A nanobody against the sulfur carrier subunit of molybdopterin synthase

The target is the molybdopterin synthase sulfur carrier subunit from Pseudomonadota, possibly one domain of it: MAKVVFTSGFARRYTGGVREFEVEAKNLRGVLKAMDALFPGLGAHLEEETTVAINGEYHETGYFQPVPPGAEVFFIPRIEGG
The binder is a nanobody, its residues numbered sequentially along the chain rather than by an antibody scheme, and its starting sequence was: QVQLQESGGGLVQAGGSLRLSCTYSGQLSNTLVLGWFRQAPGKERETVATIVVSGDTTQYADAVKGRFTISRDNAKDTVYLEMNSLKPEDTAVYYCASVDRVRITALPNNWGQGTQVTVSS

This is the structural model for those sequences.
Amino acid sequence: MAKVVFTSGFARRYTGGVREFEVEAKNLRGVLKAMDALFPGLGAHLEEETTVAINGEYHETGYFQPVPPGAEVFFIPRIEGG
Amino acid sequence: QVQLQESGGGLVQAGGSLRLSCTYSGQLSNTLVLGWFRQAPGKERETVATIVVSGDTTQYADAVKGRFTISRDNAKDTVYLEMNSLKPEDTAVYYCASVDRVRITALPNNWGQGTQVTVSS
């Protein structure tokens, strides 16, 4: 299980205000797919509007980036992206 | 745990309409999301629509946007899926499901038994 975390503003817009989720996934693509399954369209918003930190290391691309068990996956809104 | 029971499935002509109901019993105090999911023969189960219990925020799969509406009636402990402009591709078993706030996972924790929807051409 990975701990997926959103900012409060992002959560208010897309997940009903829930900031933290426990997700069974082996990589970032799996995390995006799991979130999209619960909140249709959220996967695209995450790709387009956020950058991601996995255990504190930032990743802009690499859907196959491993997500180790117990990892914290934090989605952070992009600056100046749009 | 929330117990869920679907009803309202059936045979309908393409272009027609159908309303599915999901009656829930037990406490919703720990429920984050209620939703409708479907599985066509030979396909993976997919999300149709979800509603967040605390604020009634709704989301829809692209394939059903503008045609399907999810809603809740708290007085009747019921979630509805109103399906309009039905297509043969909408043929599937439709499931009502819920996600607990306490054990938040990406997959629903509780599932109904399913109701068959068949859309003839």
């Amino acid at each position: 299980m990975a701990k997926v975390v959103f900012t409060s503003g992002f959560a208010r817009r897309y997940t009903g205000g829930v900031r933290e989720f426990e997700v069974e996934a082996k990589n970032l693509r799996g995390v995006l797919k799991a979130m999209d399954a619960l909140f249709p369209g959220l996967g695209a918003h995450l790709e387009e509007e956020t950058t991601v930190a996995i255990n504190g290391e930032y990743h802009e691309t690499g859907y196959f980036q491993p997500v180790p068990p117990g990892a914290e996956v934090f989605f952070i809104p992009r600056i100046e992206g749009g | 745990q929330v117990q869920l029971q679907e009803s309202g499935g059936g045979l309908v002509q393409a272009g027609g309409s159908l309303r599915l109901s999901c009656t829930y019993s037990g406490q919703l105090s720990n429920t984050l999301v209620l939703g409708w999911f479907r599985q066509a023969p030979g396909k993976e189960r997919e999300t149709v629509a979800t509603i967040v219990v605390s604020g009634d925020t709704t989301q829809y799969a692209d394939a059903v946007k503008g045609r399907f509406t999810i809603s809740r009636d708290n007085a009747k402990d019921t979630v509805y899926l109103e399906m309009n402009s039905l297509k043969p591709e909408d043929t599937a078993v439709y499931y009502c499901a819920s996600v607990d706030r306490v054990r938040i996972t990406a997959l629903p924790n509780n599932w109904g038994q399913g109701t068959q929807v068949t859309v003839s051409s």
Every structure and every effect on binding described here was computed with a model, not measured in a laboratory.

Round 1 made Q59F + I104V, one change in CDR2 and one in CDR3. The pair was predicted to strengthen binding and became the running best. Gln59 had hydrogen-bonded to the backbone of the target's Tyr14 and packed on its Phe39 and Pro40; Phe59 gave up that bond and lay against Tyr14, Thr15 and Phe39. Ile104 had packed on the target's Phe21, whereas Val104 reached Glu22, Val23 and Leu38, and its backbone now bonded to Glu24 as well as Glu22. An aromatic ring probably suits the surface around Phe39 better than a polar amide, though the two changes were not separated.

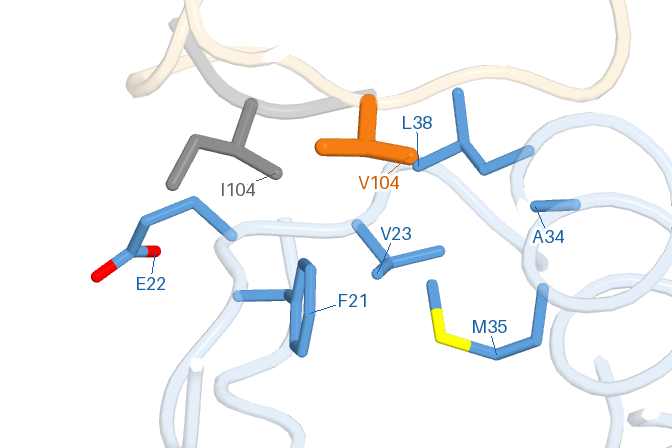
I104V, with the old side chain in gray, the new one in orange and the target's residues, including Phe21, Glu22, Val23 and Leu38, in blue. Dashes in these pictures mark polar contacts in a single prediction; the description keeps to bonds found in a majority of the models.

Round 2 tried T105I + A106M, neighbors in CDR3. Together they were predicted to weaken binding, so the running best stayed. Thr105 had only grazed the target's Glu24 and Ala34; Ile105 turned to Met1 instead. Ala106 had packed on the target's Lys33, a contact that Met106 lost, keeping only light touches on Glu24 and Leu38. Val104 also lost its packing on Glu22 and Val23, and these losses may outweigh the contact gained at Met1.

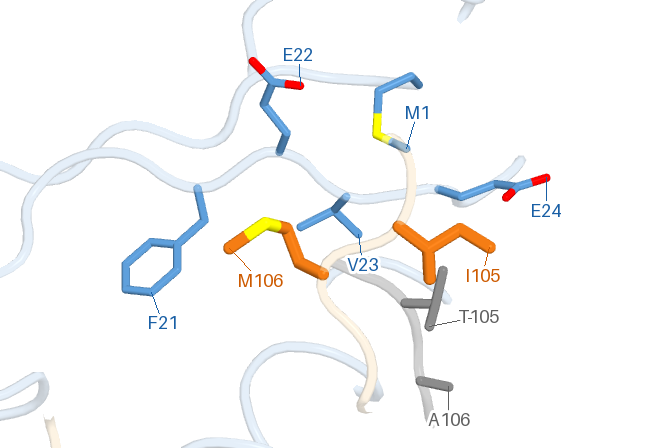
T105I and A106M near the target's Met1, Glu22, Val23 and Glu24.

Round 3 combined F59A + R101G + V104R. The trio was predicted to bind far more weakly and was dropped. Phe59 had covered the target's Tyr14, Thr15 and Phe39, Arg101 had merely skimmed Glu22, and Val104 had packed on Glu22, Val23 and Leu38. The model placed the variant with no confidence, so there are no new contacts to read. Removing a large ring while putting a charge beside Val23 and Leu38 is a plausible cause, but the shares cannot be divided.

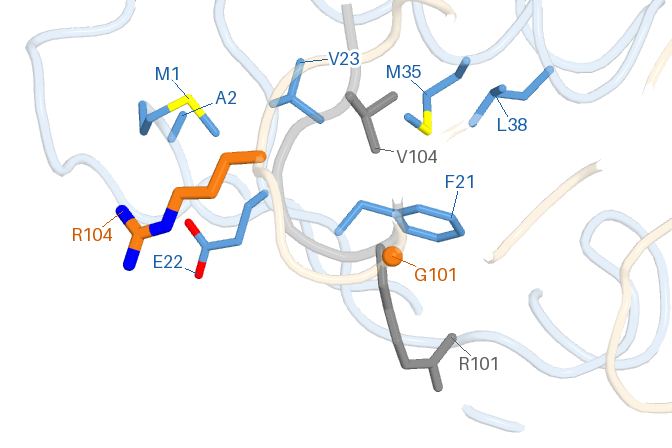
R101G and V104R near the target's Phe21, Glu22, Val23 and Leu38, with the variant laid onto the earlier design's pose.

Round 4 brought L32F + T50E + F59V, spread over CDR1 and CDR2. Binding was predicted to be far weaker, and the running best was unchanged. Leu32 had packed on the target's Val18 and Phe21. Thr50 had used its side chain to hydrogen-bond to the backbone of Leu38, and Phe59 had covered Tyr14, Thr15 and Phe39. Again the model gave no trustworthy placement. Valine is much smaller than phenylalanine and glutamate adds a negative charge, so either could have hurt.

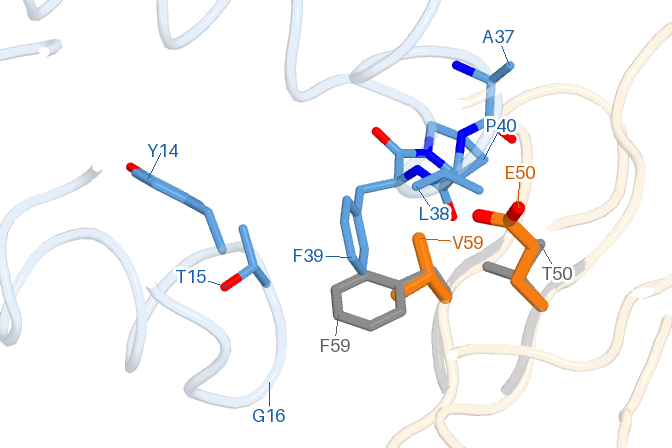
T50E and F59V near the target's Tyr14, Thr15, Leu38 and Phe39, with the variant laid onto the earlier design's pose.

Round 5 made V99Y + T105R in CDR3. This pair was predicted to bind more tightly and was carried forward. Val99 had packed on the target's Leu38 alone; Tyr99 covered Ala37 too. Thr105 had done little, while Arg105 packed on Glu24. Nearby, Val102 now packed on Glu22, and the backbone of Arg103 bonded to the same residue. Arginine's positive charge probably suits the acidic Glu24, and tyrosine simply offers more surface than valine.

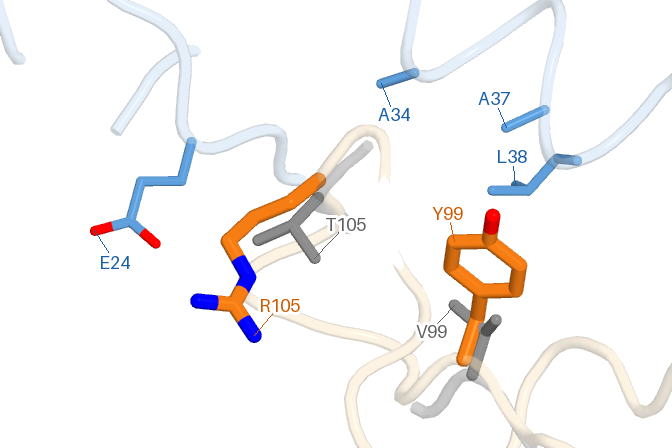
V99Y and T105R beside the target's Glu24, Ala34, Ala37 and Leu38.

Round 6 introduced V52L + T58P in CDR2. The modelled effect was stronger binding, and both changes joined the running best. Val52 had packed on the target's Phe39; the longer Leu52 also reached Gly16 and Val18. Residue 58 had no steady contact with the target before or after. Some neighbors lost contacts, among them Leu32 with Val18 and Phe59 with Tyr14. The larger greasy side chain at 52 probably helped, although what T58P contributed is unknown.

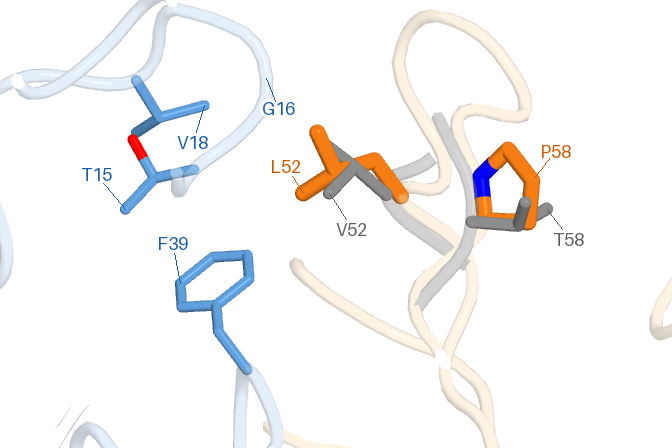
V52L and T58P near the target's Thr15, Gly16, Val18 and Phe39.

Round 7 tested L52V + R103Y + A106S, the first of which restored the starting residue. The set was predicted to weaken binding and was not kept. Val52 fell back to Phe39 alone, losing the target's Gly16 and Val18. Tyr103 kept its backbone bond to Glu22 and added packing on Met1, and Ser106 still packed on Lys33. The shorter side chain at 52 is the clearest loss, which agrees with round 6, but neither round isolated it.

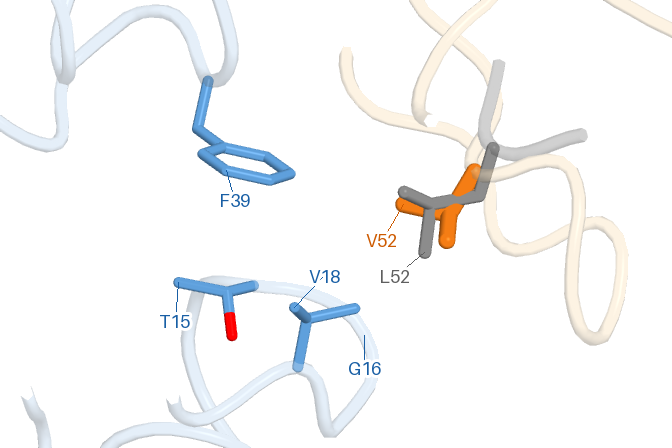
L52V near the target's Thr15, Gly16, Val18 and Phe39.

Round 8 paired V104T + A106L in CDR3. Binding was predicted to be far weaker, so the design went no further. Thr104 kept both backbone bonds, to the target's Glu22 and Glu24, along with its packing on Val23 and Leu38, but no longer packed on Glu22. Leu106 stayed on Lys33. Val102 and Arg103 lost their contacts with Glu22. Threonine is more polar than valine, a likely drawback beside Val23 and Leu38, yet the contacts listed hardly account for so large a drop.

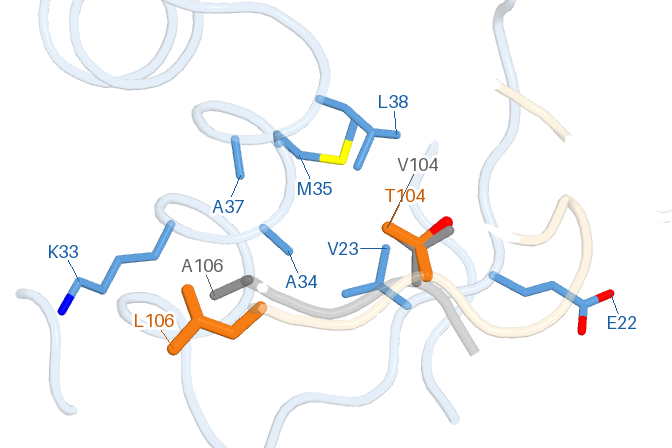
V104T and A106L near the target's Glu22, Val23, Lys33 and Leu38.

Round 9 put in L52F + R101F, adding an aromatic ring to CDR2 and another to CDR3. The result was predicted to bind far more weakly, and the running best held. Leu52 had packed on the target's Gly16, Val18 and Phe39, and Arg101 had only brushed Glu22. No reliable placement emerged for the variant. The bulk of phenylalanine may exceed the room at 52, but R101F could equally be to blame.

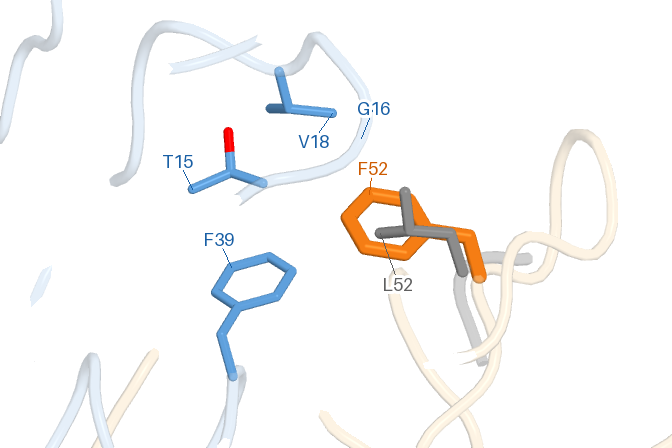
L52F near the target's Thr15, Gly16, Val18 and Phe39.

Round 10 changed V102T + V104Y. A large loss of binding was predicted, and neither change was retained. Val102 had packed on the target's Glu22; Thr102 held nothing steadily. Tyr104 lost both backbone bonds and the packing on Val23 and Leu38, leaving faint contact with Met1 and Glu22. Arg103 lost its backbone bond and Ala106 its hold on Lys33. Tyrosine is probably too large for the place Val104 had filled.

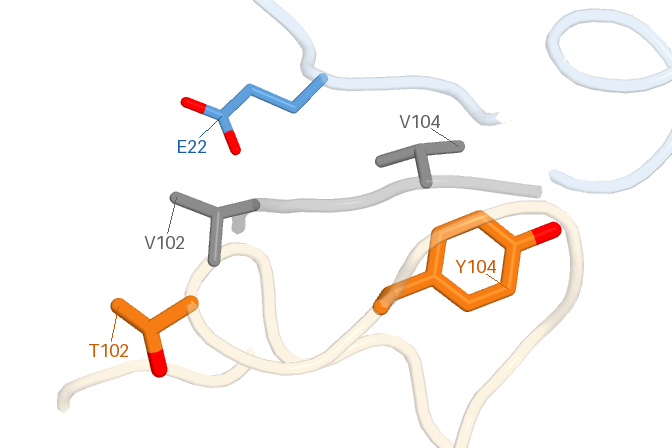
V102T and V104Y near the target's Glu22, with the old binder laid onto the new pose.

Round 11 joined F59Y + V102P. The pair was predicted to weaken binding greatly and was set aside. Tyr59 kept the target's Phe39 and gained Pro40 but left Thr15. Pro102 exchanged its packing on Glu22 for a backbone bond to that residue. Elsewhere, Leu52 lost Val18, Arg103 lost its backbone bond to Glu22, and Ala106 lost Lys33. These scattered losses probably matter more than the small rearrangement at 59.

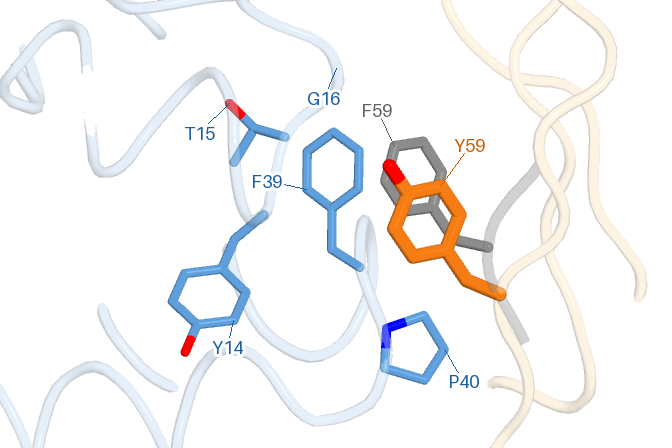
F59Y near the target's Tyr14, Thr15, Phe39 and Pro40.

Round 12 tried T57S + V102Y + L107D. Predicted binding was about the same, so the running best stayed in place. Thr57 had only skimmed the target's Gly16, and Ser57 held nothing steadily. Tyr102 touched Met1 and Glu22 lightly where Val102 had packed on Glu22, and residue 107 had no steady contact either way. Arg103 lost its backbone bond to Glu22, while Thr50 gained packing on Leu38. Small gains and losses may have balanced.

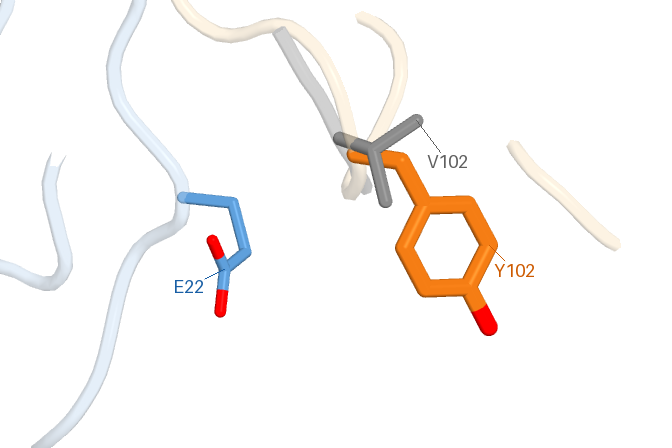
V102Y beside the target's Glu22.

Round 13 used G55S + V102Y + L107D, sharing two changes with round 12. This time binding was predicted to strengthen, and all three were carried forward. Yet Ser55 and Asp107 made no steady contact with the target, Tyr102 again touched Met1 and Glu22 only lightly, and Arg103 again lost its backbone bond. The contacts do not explain the gain. Compared with round 12, the difference lies in having G55S rather than T57S, but which of those mattered is unresolved.

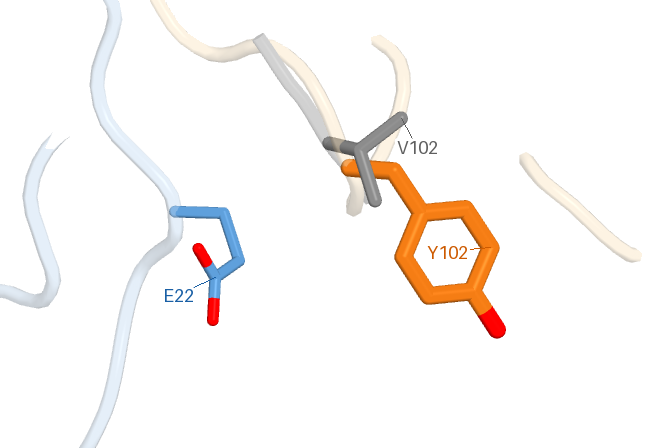
V102Y beside the target's Glu22, here in the design that also carries G55S.

Round 14 made F59Y + V104I. The pair was predicted to bind more weakly and was not adopted. On paper it looked richer: Tyr59 kept the target's Thr15 and Phe39 and added a side-chain hydrogen bond to the backbone of Gly16, while Ile104 kept both backbone bonds and also packed on Phe21 and Glu22. The contacts offer no reason for the loss, a reminder that more contacts need not mean tighter predicted binding.

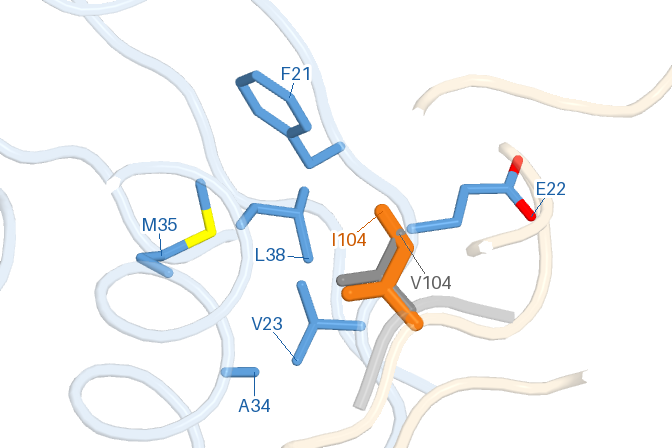
V104I near the target's Phe21, Glu22, Val23 and Leu38.

Round 15 assembled F59H + R105V + A106I. It was predicted to weaken binding, leaving the running best as it was. His59 hydrogen-bonded to the backbone of the target's Tyr14 and kept Phe39 but lost Thr15. Arg105 had formed a salt bridge with Glu24, which the uncharged Val105 could only pack against. Ile106 kept Lys33 and added Ala34. Loss of the salt bridge is a likely cost, though not an isolated one.

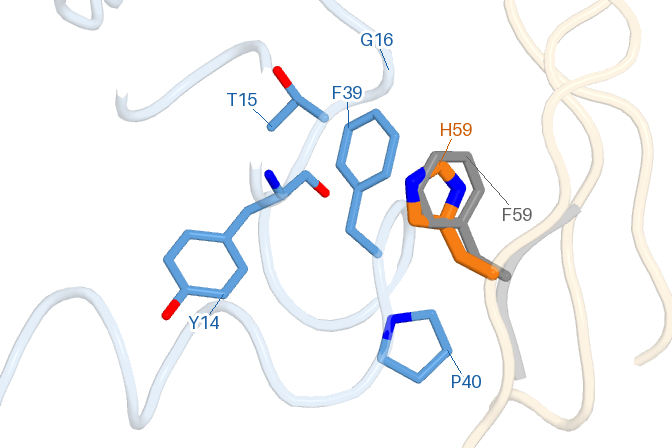
F59H near the target's Tyr14, Thr15, Gly16 and Phe39.

Round 16 set Y99L + V104R into CDR3. Weaker binding was predicted, and the changes were rejected. Leu99 still packed on the target's Leu38. Arg104 kept its backbone bond to Glu22 but lost the one to Glu24, together with the packing on Val23 and Leu38. The whole pose shifted, with Leu52 leaving Val18 and Phe59 trading Thr15 for Pro40. A charged side chain probably fits poorly where Val104 had met greasy neighbors.

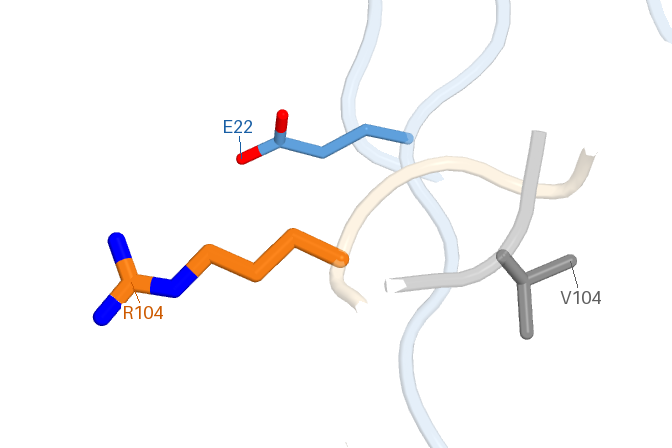
V104R near the target's Glu22, with the old binder laid onto the new pose.

The best design overall was that of round 13, predicted to bind far more tightly than the starting nanobody. It carries Q59F, I104V, V99Y, T105R, V52L, T58P, G55S, V102Y and L107D: QVQLQESGGGLVQAGGSLRLSCTYSGQLSNTLVLGWFRQAPGKERETVATILVSSDTPFYADAVKGRFTISRDNAKDTVYLEMNSLKPEDTAVYYCASYDRYRVRADPNNWGQGTQVTVSS

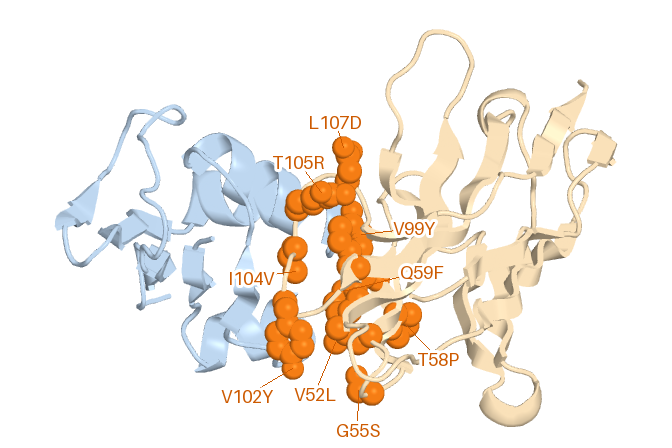
The whole final complex, target in pale blue and binder in pale orange, with the side chains that differ from the start shown as orange spheres.

The predictions favor a binder that covers the target's greasy patches and answers its charge at the edge. At 59, phenylalanine against Thr15 and Phe39 was favored; alanine, valine, tyrosine and histidine all appeared in weaker designs. At 52, leucine, reaching Gly16, Val18 and Phe39, did better than valine, and phenylalanine came with a large loss. Position 104 wants valine, with its backbone bonded to Glu22 and Glu24 and its side chain on Val23 and Leu38; arginine, threonine, tyrosine and isoleucine all came with losses. At 99, tyrosine on Leu38 was preferred, and at 105, arginine facing Glu24. Thr47 and Thr50, whose side chains hydrogen-bond to the backbones of Ala37 and Leu38, are best left alone, as is Ala106 on Lys33, since no replacement tried there came with a gain. Above all, avoid a charge at 104 and a small side chain at 59. Because changes always came in groups, each of these preferences is an inference, not a proven single effect.